Researcher: The target is a DUF2240 domain-containing protein: MEFSHDELAGVVDLFGALTRPELSRACEEVAFKRGTAFDSPDLFDDAIAAYRLVAIDPDAVGVDGAVPTATAADPLLAVGPTAFPTLPDRAEDLPHILEIEPREVDRTVLGAVAEERFRADAARAVADDDHARIAQLVDVSYDLEAWAPVELDGVRDRLDDAAAEMDAADERTRSHTPEVDERTN

The starting minibinder is: MADRSSSKHERRKEEKRRRRREQFRRQIEAYLLRIADLAPRLRRGGNEEDLPRLRQLIRVVDRKFDEFFQ

Folding the sequences together gives this model.
Amino acid sequence: MEFSHDELAGVVDLFGALTRPELSRACEEVAFKRGTAFDSPDLFDDAIAAYRLVAIDPDAVGVDGAVPTATAADPLLAVGPTAFPTLPDRAEDLPHILEIEPREVDRTVLGAVAEERFRADAARAVADDDHARIAQLVDVSYDLEAWAPVELDGVRDRLDDAAAEMDAADERTRSHTPEVDERTN
Amino acid sequence: MADRSSSKHERRKEEKRRRRREQFRRQIEAYLLRIADLAPRLRRGGNEEDLPRLRQLIRVVDRKFDEFFQ
Repeated sequence: MEFSHDELAGVVDLFGALTRPELSRACEEVAFKRGTAFDSPDLFDDAIAAYRLVAIDPDAVGVDGAVPTATAADPLLAVGPTAFPTLPDRAEDLPHILEIEPREVDRTVLGAVAEERFRADAARAVADDDHARIAQLVDVSYDLEAWAPVELDGVRDRLDDAAAEMDAADERTRSHTPEVDERTN
Repeated sequence: MADRSSSKHERRKEEKRRRRREQFRRQIEAYLLRIADLAPRLRRGGNEEDLPRLRQLIRVVDRKFDEFFQ
């Protein structure tokens, strides 16, 4: 039985933020309680790609609470703007089991990190002509603005323009009598 | 002065804000229900682990309020 993204976010939400190793340990504990194994190698990256989780450098300013420096190469994960966190049954004792104190990440700092990544994701989606990703990112932009003090109107306009240009190119391809010097008679 | 595209944009922003407020209320309710399940056990000489669990849930609720109003 695989975790949903919202359950994954629920586990993270219990602590405020977790490193990848800590989240992996938490998921293993929940799976153990369910009598299953935790074997979802892409789960965290898929949740991050969907903005269910947001990754930040554990050394980033604005994180309250203890964060082990031994995992500096592993990002700190926080609940993202698209998640609807749902705490799994019997997960309430995870902080006691794992001996992890709750953490608090400044939403302004988290928003700035997510915005920087969002701009990079948008640029990549446009460069790749990835229409589905562009549409997804437009919707994510609204979630981001509701979730943190960021303004994404400019990049959203560029995403909308790219989608419109792709639609226009598709219509030109459907023209009945394309002028090919090349032509068919 | 706003065109229909701008008005649609504002409706989407408002829809997402309403959804976040609804999410907050539902999450707080869920945490409070878990707290309510633990509280009576303390009166019956409950498990010593119940106090740390209760404390952690209260901390989570407090943090979620701080986050929501930031």

Modeller: All structures and binding outcomes here are computed, and none has been measured.

Researcher: The first trial makes binder mutations R34L and R53Q. R34, in helix 1, hydrogen-bonds to the backbone of target L87 and pairs with target E92. R53, in helix 2, rests on target D93.

Modeller: Predicted affinity rises, making this the running best. L34 lies against E92, and Q53 only grazes the target. Binder R19 gains a salt bridge to target D143, and binder Y31 meets target L14. These gains may outweigh the lost bonds, though neither mutation can be credited alone.

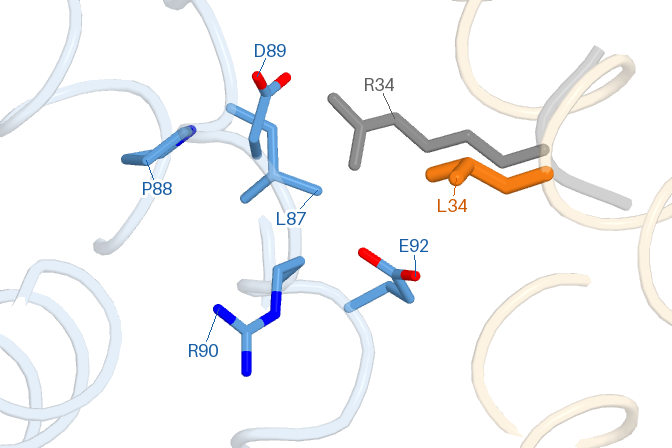
R34L near target L87 and E92, with the old side chain gray, the new one orange and target residues blue. Throughout, dashed lines are the polar contacts of just the one model drawn; some don't hold up in repeat predictions, and the text doesn't count them.

Researcher: What about S5D with K64Y? S5 has no steady contact, while K64, in helix 2, forms a salt bridge with target D13.

Modeller: Predicted affinity falls, so both are dropped. D5 stays unengaged, and Y64 hydrogen-bonds to D13. A neutral hydroxyl is probably a poor substitute for a positive charge there.

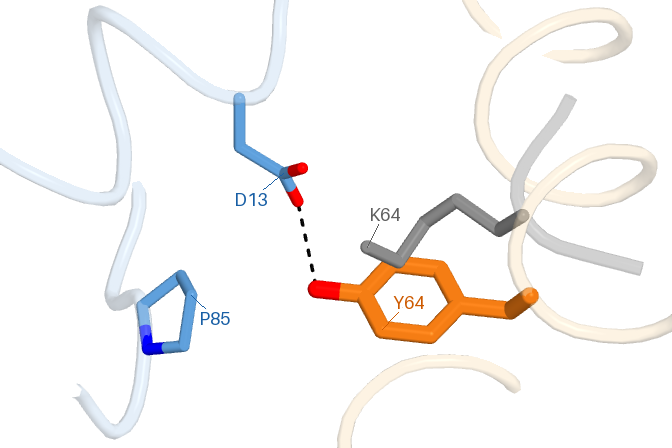
K64Y with target D13 and P85.

Researcher: Next come M1G, R20Y, Q27G and E49R. R20, in helix 1, touches target A146 near the like-charged target R107. Q27 bonds to the backbone of target P85. M1 and E49 have no steady partners.

Modeller: Predicted affinity rises, and all four join the running best. Y20 hydrogen-bonds to R107 and lies against target A146 and W147, R49 reaches target H96, and neither glycine makes steady contact. Trading repulsion for a hydrogen bond plausibly helps, but the mutations are not separated.

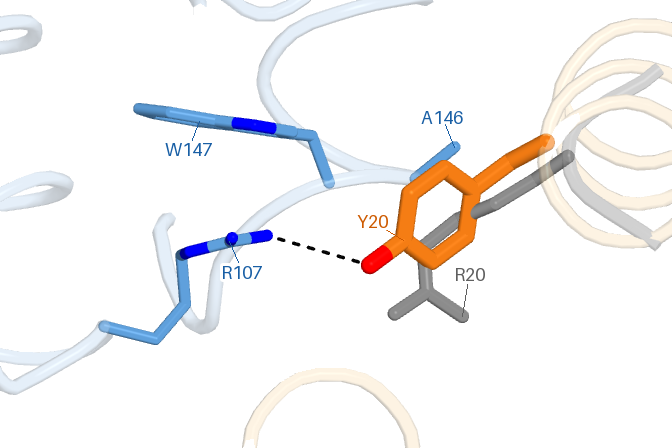
R20Y with target R107, A146 and W147.

Researcher: And R19E with K64Y? R19, in helix 1, pairs with target D143 and bonds to the backbone of target T82. K64 still pairs with target D13.

Modeller: The pair lowers predicted affinity and is set aside. E19 holds nothing, and Y64 again offers D13 a hydrogen bond. Both mutations remove a positive charge facing an aspartate, the likely cost.

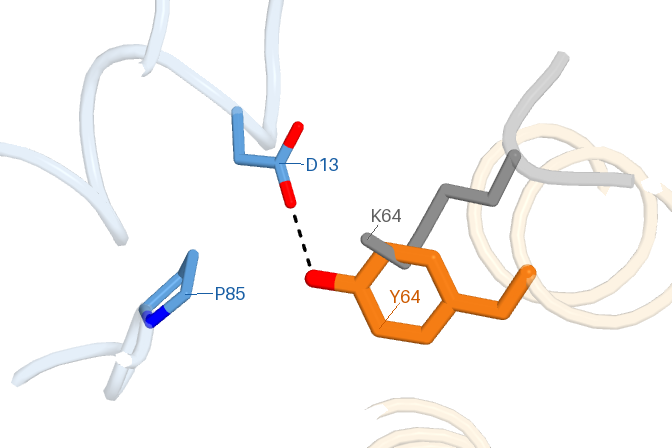
K64Y beside target D13 and P85.

Researcher: Suppose R19W replaces that same arginine, alongside R63K. R63, in helix 2, grips the side chain and backbone of target D13 and touches target G16 and E104.

Modeller: Predicted affinity falls, leaving the running best unchanged. W19 leans on target F84 without the old polar bonds, and K63 keeps only E104. Charge alone may not suffice at 63, since arginine's broad tip can bond in more directions than lysine's.

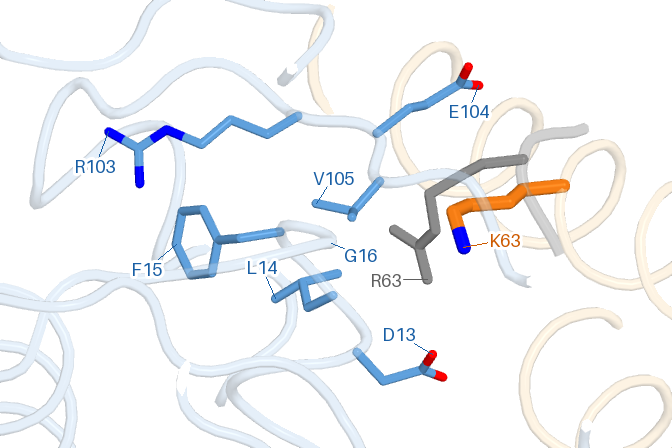
R63K with target D13, G16 and E104.

Researcher: How do K16A, Q53K, R59N and R63N fare? K16, in helix 1, bridges target D139 and D143. Q53 skims target E92 and D93, R59 pairs with target E101, and R63 holds target D13.

Modeller: Predicted affinity goes down, and none is kept. K53 gains a salt bridge to D93 and N63 bonds to target E104, but A16 touches only target Y142 and N59 disengages. The new bonds apparently cannot repay the lost salt bridges.

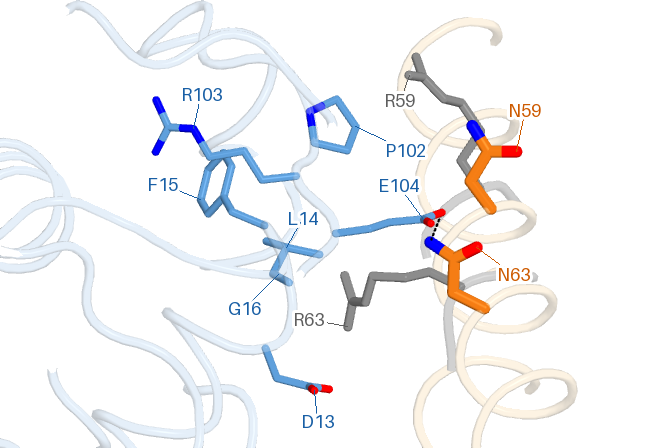
R63N and R59N with target D13, P102 and E104.

Researcher: Take K16I and R63Y, again replacing the partners of target D139, D143 and D13.

Modeller: Predicted affinity falls sharply, so the running best stands. I16 sits against target Y142 and D143, while Y63 touches target E104 and bonds to the backbone of target V105. Bulk seems unable to replace charge pairing at these acidic sites.

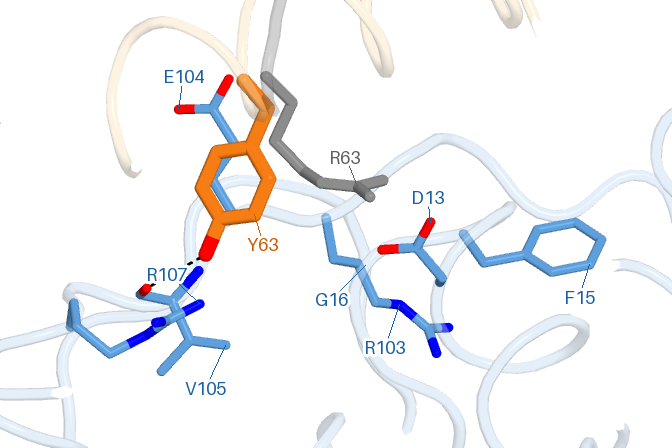
R63Y with target D13, E104 and V105.

Researcher: Now R17A, Y20P, Y31K and K64M. R17 brushes target A146, and Y20 contacts target R107, A146 and W147. Y31, in helix 1, bonds to target D13 and covers target L14. K64 pairs with D13.

Modeller: There is a steep fall in predicted affinity, and the set is discarded. No reliable pose emerges, so new contacts are unknown. Proline may disrupt helix 1, and losing both rings and the lysine could compound that.

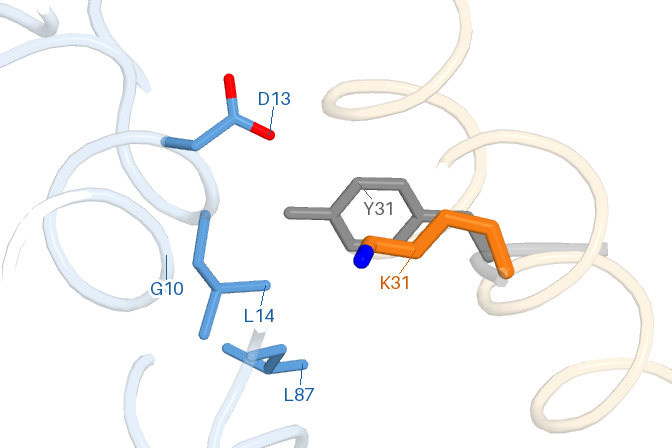
Y31K laid onto the earlier design's pose, with target D13, L14 and L87.

Researcher: What of R12Y, K16R, L57N and Q70L? R12 pairs with target D139, and K16 with target D139 and D143. L57 grazes target E92, and terminal Q70 bonds to the backbone of target R107.

Modeller: Predicted affinity falls a long way, and none carries forward. R16 preserves the lysine's salt bridges, but Y12 only rests on target Y142, N57 makes no steady contact and L70 loses the backbone bond. Those losses may matter, though the contacts do not fully explain so large a drop.

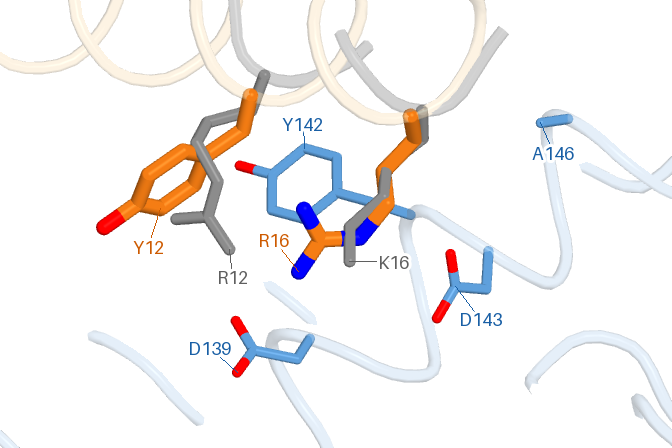
K16R and R12Y with target D139, Y142 and D143.

Researcher: Then P52D and Q56A, both in helix 2? P52 has no steady contact, and Q56 lies against target P95 and P102.

Modeller: Predicted affinity stays about level, and the running best is retained. D52 just reaches target H96, while A56 keeps P95. The P102 contact may be dispensable, unless the two mutations offset each other.

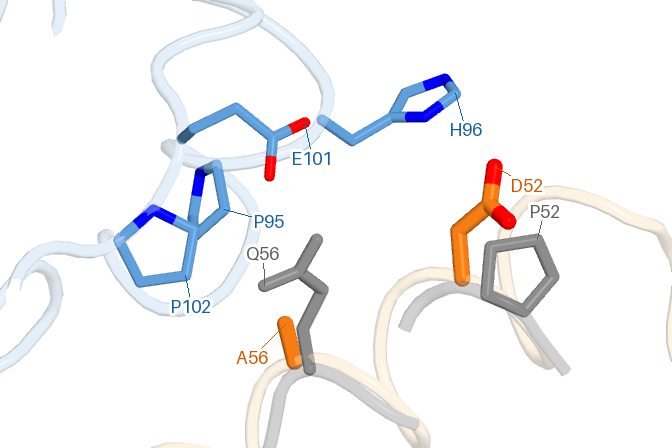
Q56A and P52D with target P95, H96 and P102.

Researcher: Consider K13Q, Y31R, L34N and Q53E. K13 touches target Y142 and pairs with target D153, near the like-charged target R156. Y31 contacts target D13 and L14, L34 meets target E92, and Q53 skims target E92 and D93.

Modeller: Predicted affinity falls heavily, so these are left behind. The model cannot place the binder with confidence. Possible causes include losing a salt bridge, removing the ring from L14 and bringing a glutamate near acidic residues.

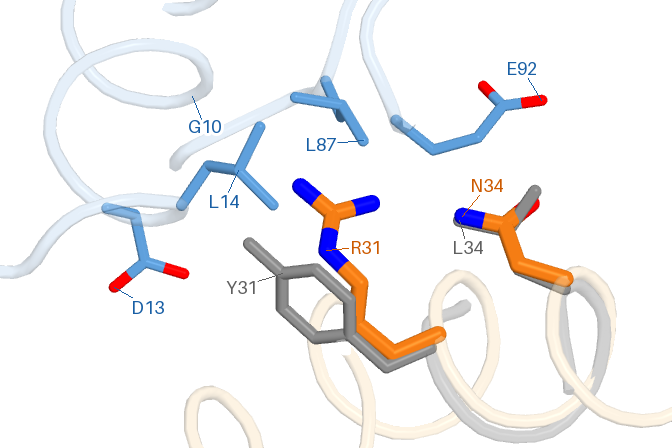
Y31R and L34N laid onto the earlier design's pose, with target D13, L14 and E92.

Researcher: What happens with R63A and K64N? Both original residues form salt bridges with target D13.

Modeller: A large fall in predicted affinity rules them out, and the pose becomes uncertain. Neither replacement is charged, which suggests that positive charge around D13 helps anchor helix 2.

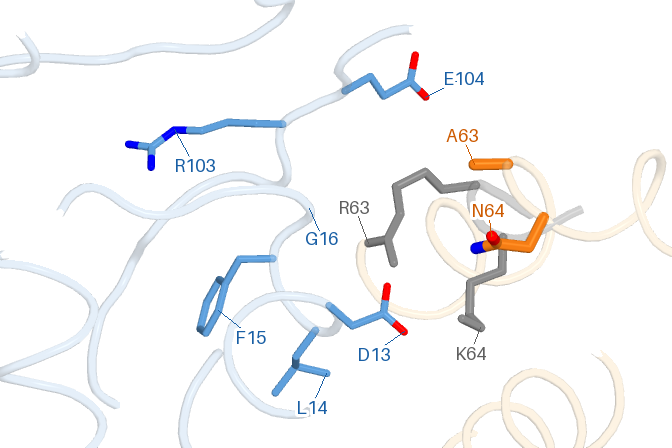
R63A and K64N with target D13, G16 and E104.

Researcher: How about Y20R and Y31W? The tyrosines hydrogen-bond to target R107 and D13, respectively, and cover nearby nonpolar residues.

Modeller: Predicted affinity falls steeply, and both tyrosines stay. R20 still meets target A146 and W147, and W31 covers target L14 and L87, but the hydrogen bonds disappear. These sites may need a hydroxyl as well as bulk, though the mutations' shares are unknown.

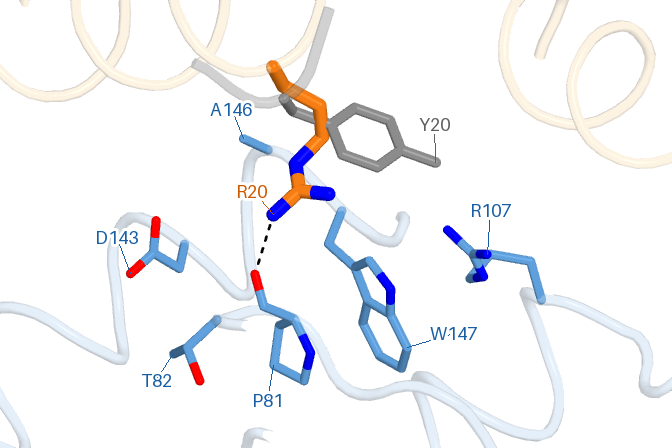
Y20R with target R107, A146 and W147.

Researcher: Next are K13N, K16V, R17L and R49L. K13 pairs with target D153, and K16 with target D139 and D143. R17 brushes target A146, and R49 rests on target H96.

Modeller: Predicted affinity ends up far lower, with no dependable pose, and nothing is adopted. Stripping the lysines from this acidic patch probably unmoors helix 1.

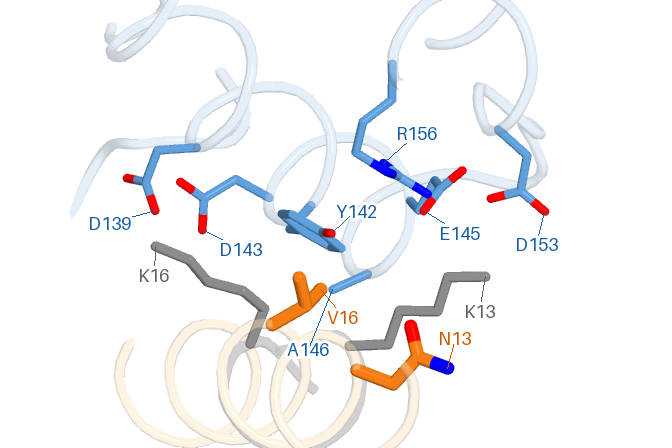
K16V and K13N laid onto the earlier design's pose, with target D139, D143 and D153.

Researcher: And K64E with D66H? K64 pairs with target D13, whereas D66 sits near the like-charged target E104.

Modeller: Predicted affinity falls markedly, so neither is kept. H66 has no steady contact, removing that repulsion, but E64 now faces D13 with the same charge. The reversal is the likelier culprit, consistent with the other replacements of K64.

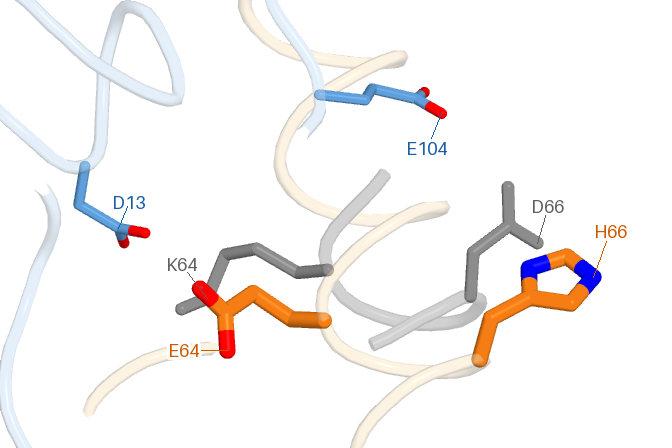
K64E and D66H with target D13 and E104.

Researcher: Which design is best overall?

Modeller: The one from trial 3, carrying M1G, R20Y, Q27G, R34L, E49R and R53Q. Its modelled interface is confident and its predicted affinity far above the start's: GADRSSSKHERRKEEKRRRYREQFRRGIEAYLLLIADLAPRLRRGGNERDLPQLRQLIRVVDRKFDEFFQ

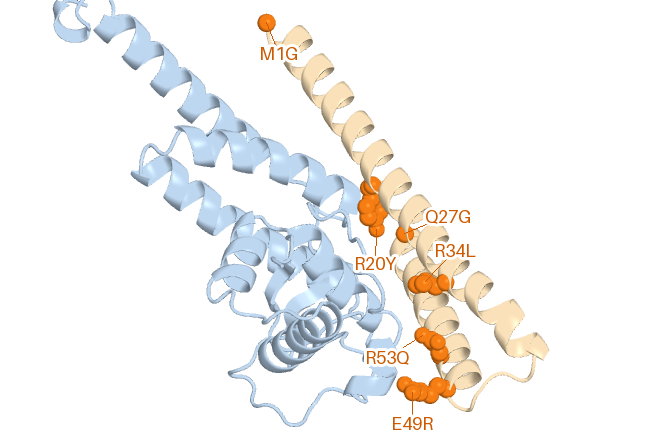
The final complex, with the target pale blue, the binder pale orange and side chains differing from the start as orange spheres.

Researcher: What does this target want from a binder?

Modeller: The predictions favor positive side chains facing its acidic patches. On helix 1, binder R12, K13, K16 and R19 meet target D139, D143 and D153. On helix 2, binder R63 and K64 hold target D13, and binder R59 pairs with target E101. Tyrosines at binder positions 20 and 31 combine nonpolar contact with hydrogen bonds to target R107 and D13. Binder positions 52 and 56 look more tolerant.

Since mutations come in groups, individual roles remain inferences. Still, the predictions argue against neutralizing or reversing those positive charges, replacing the tyrosines, or putting proline in the middle of helix 1.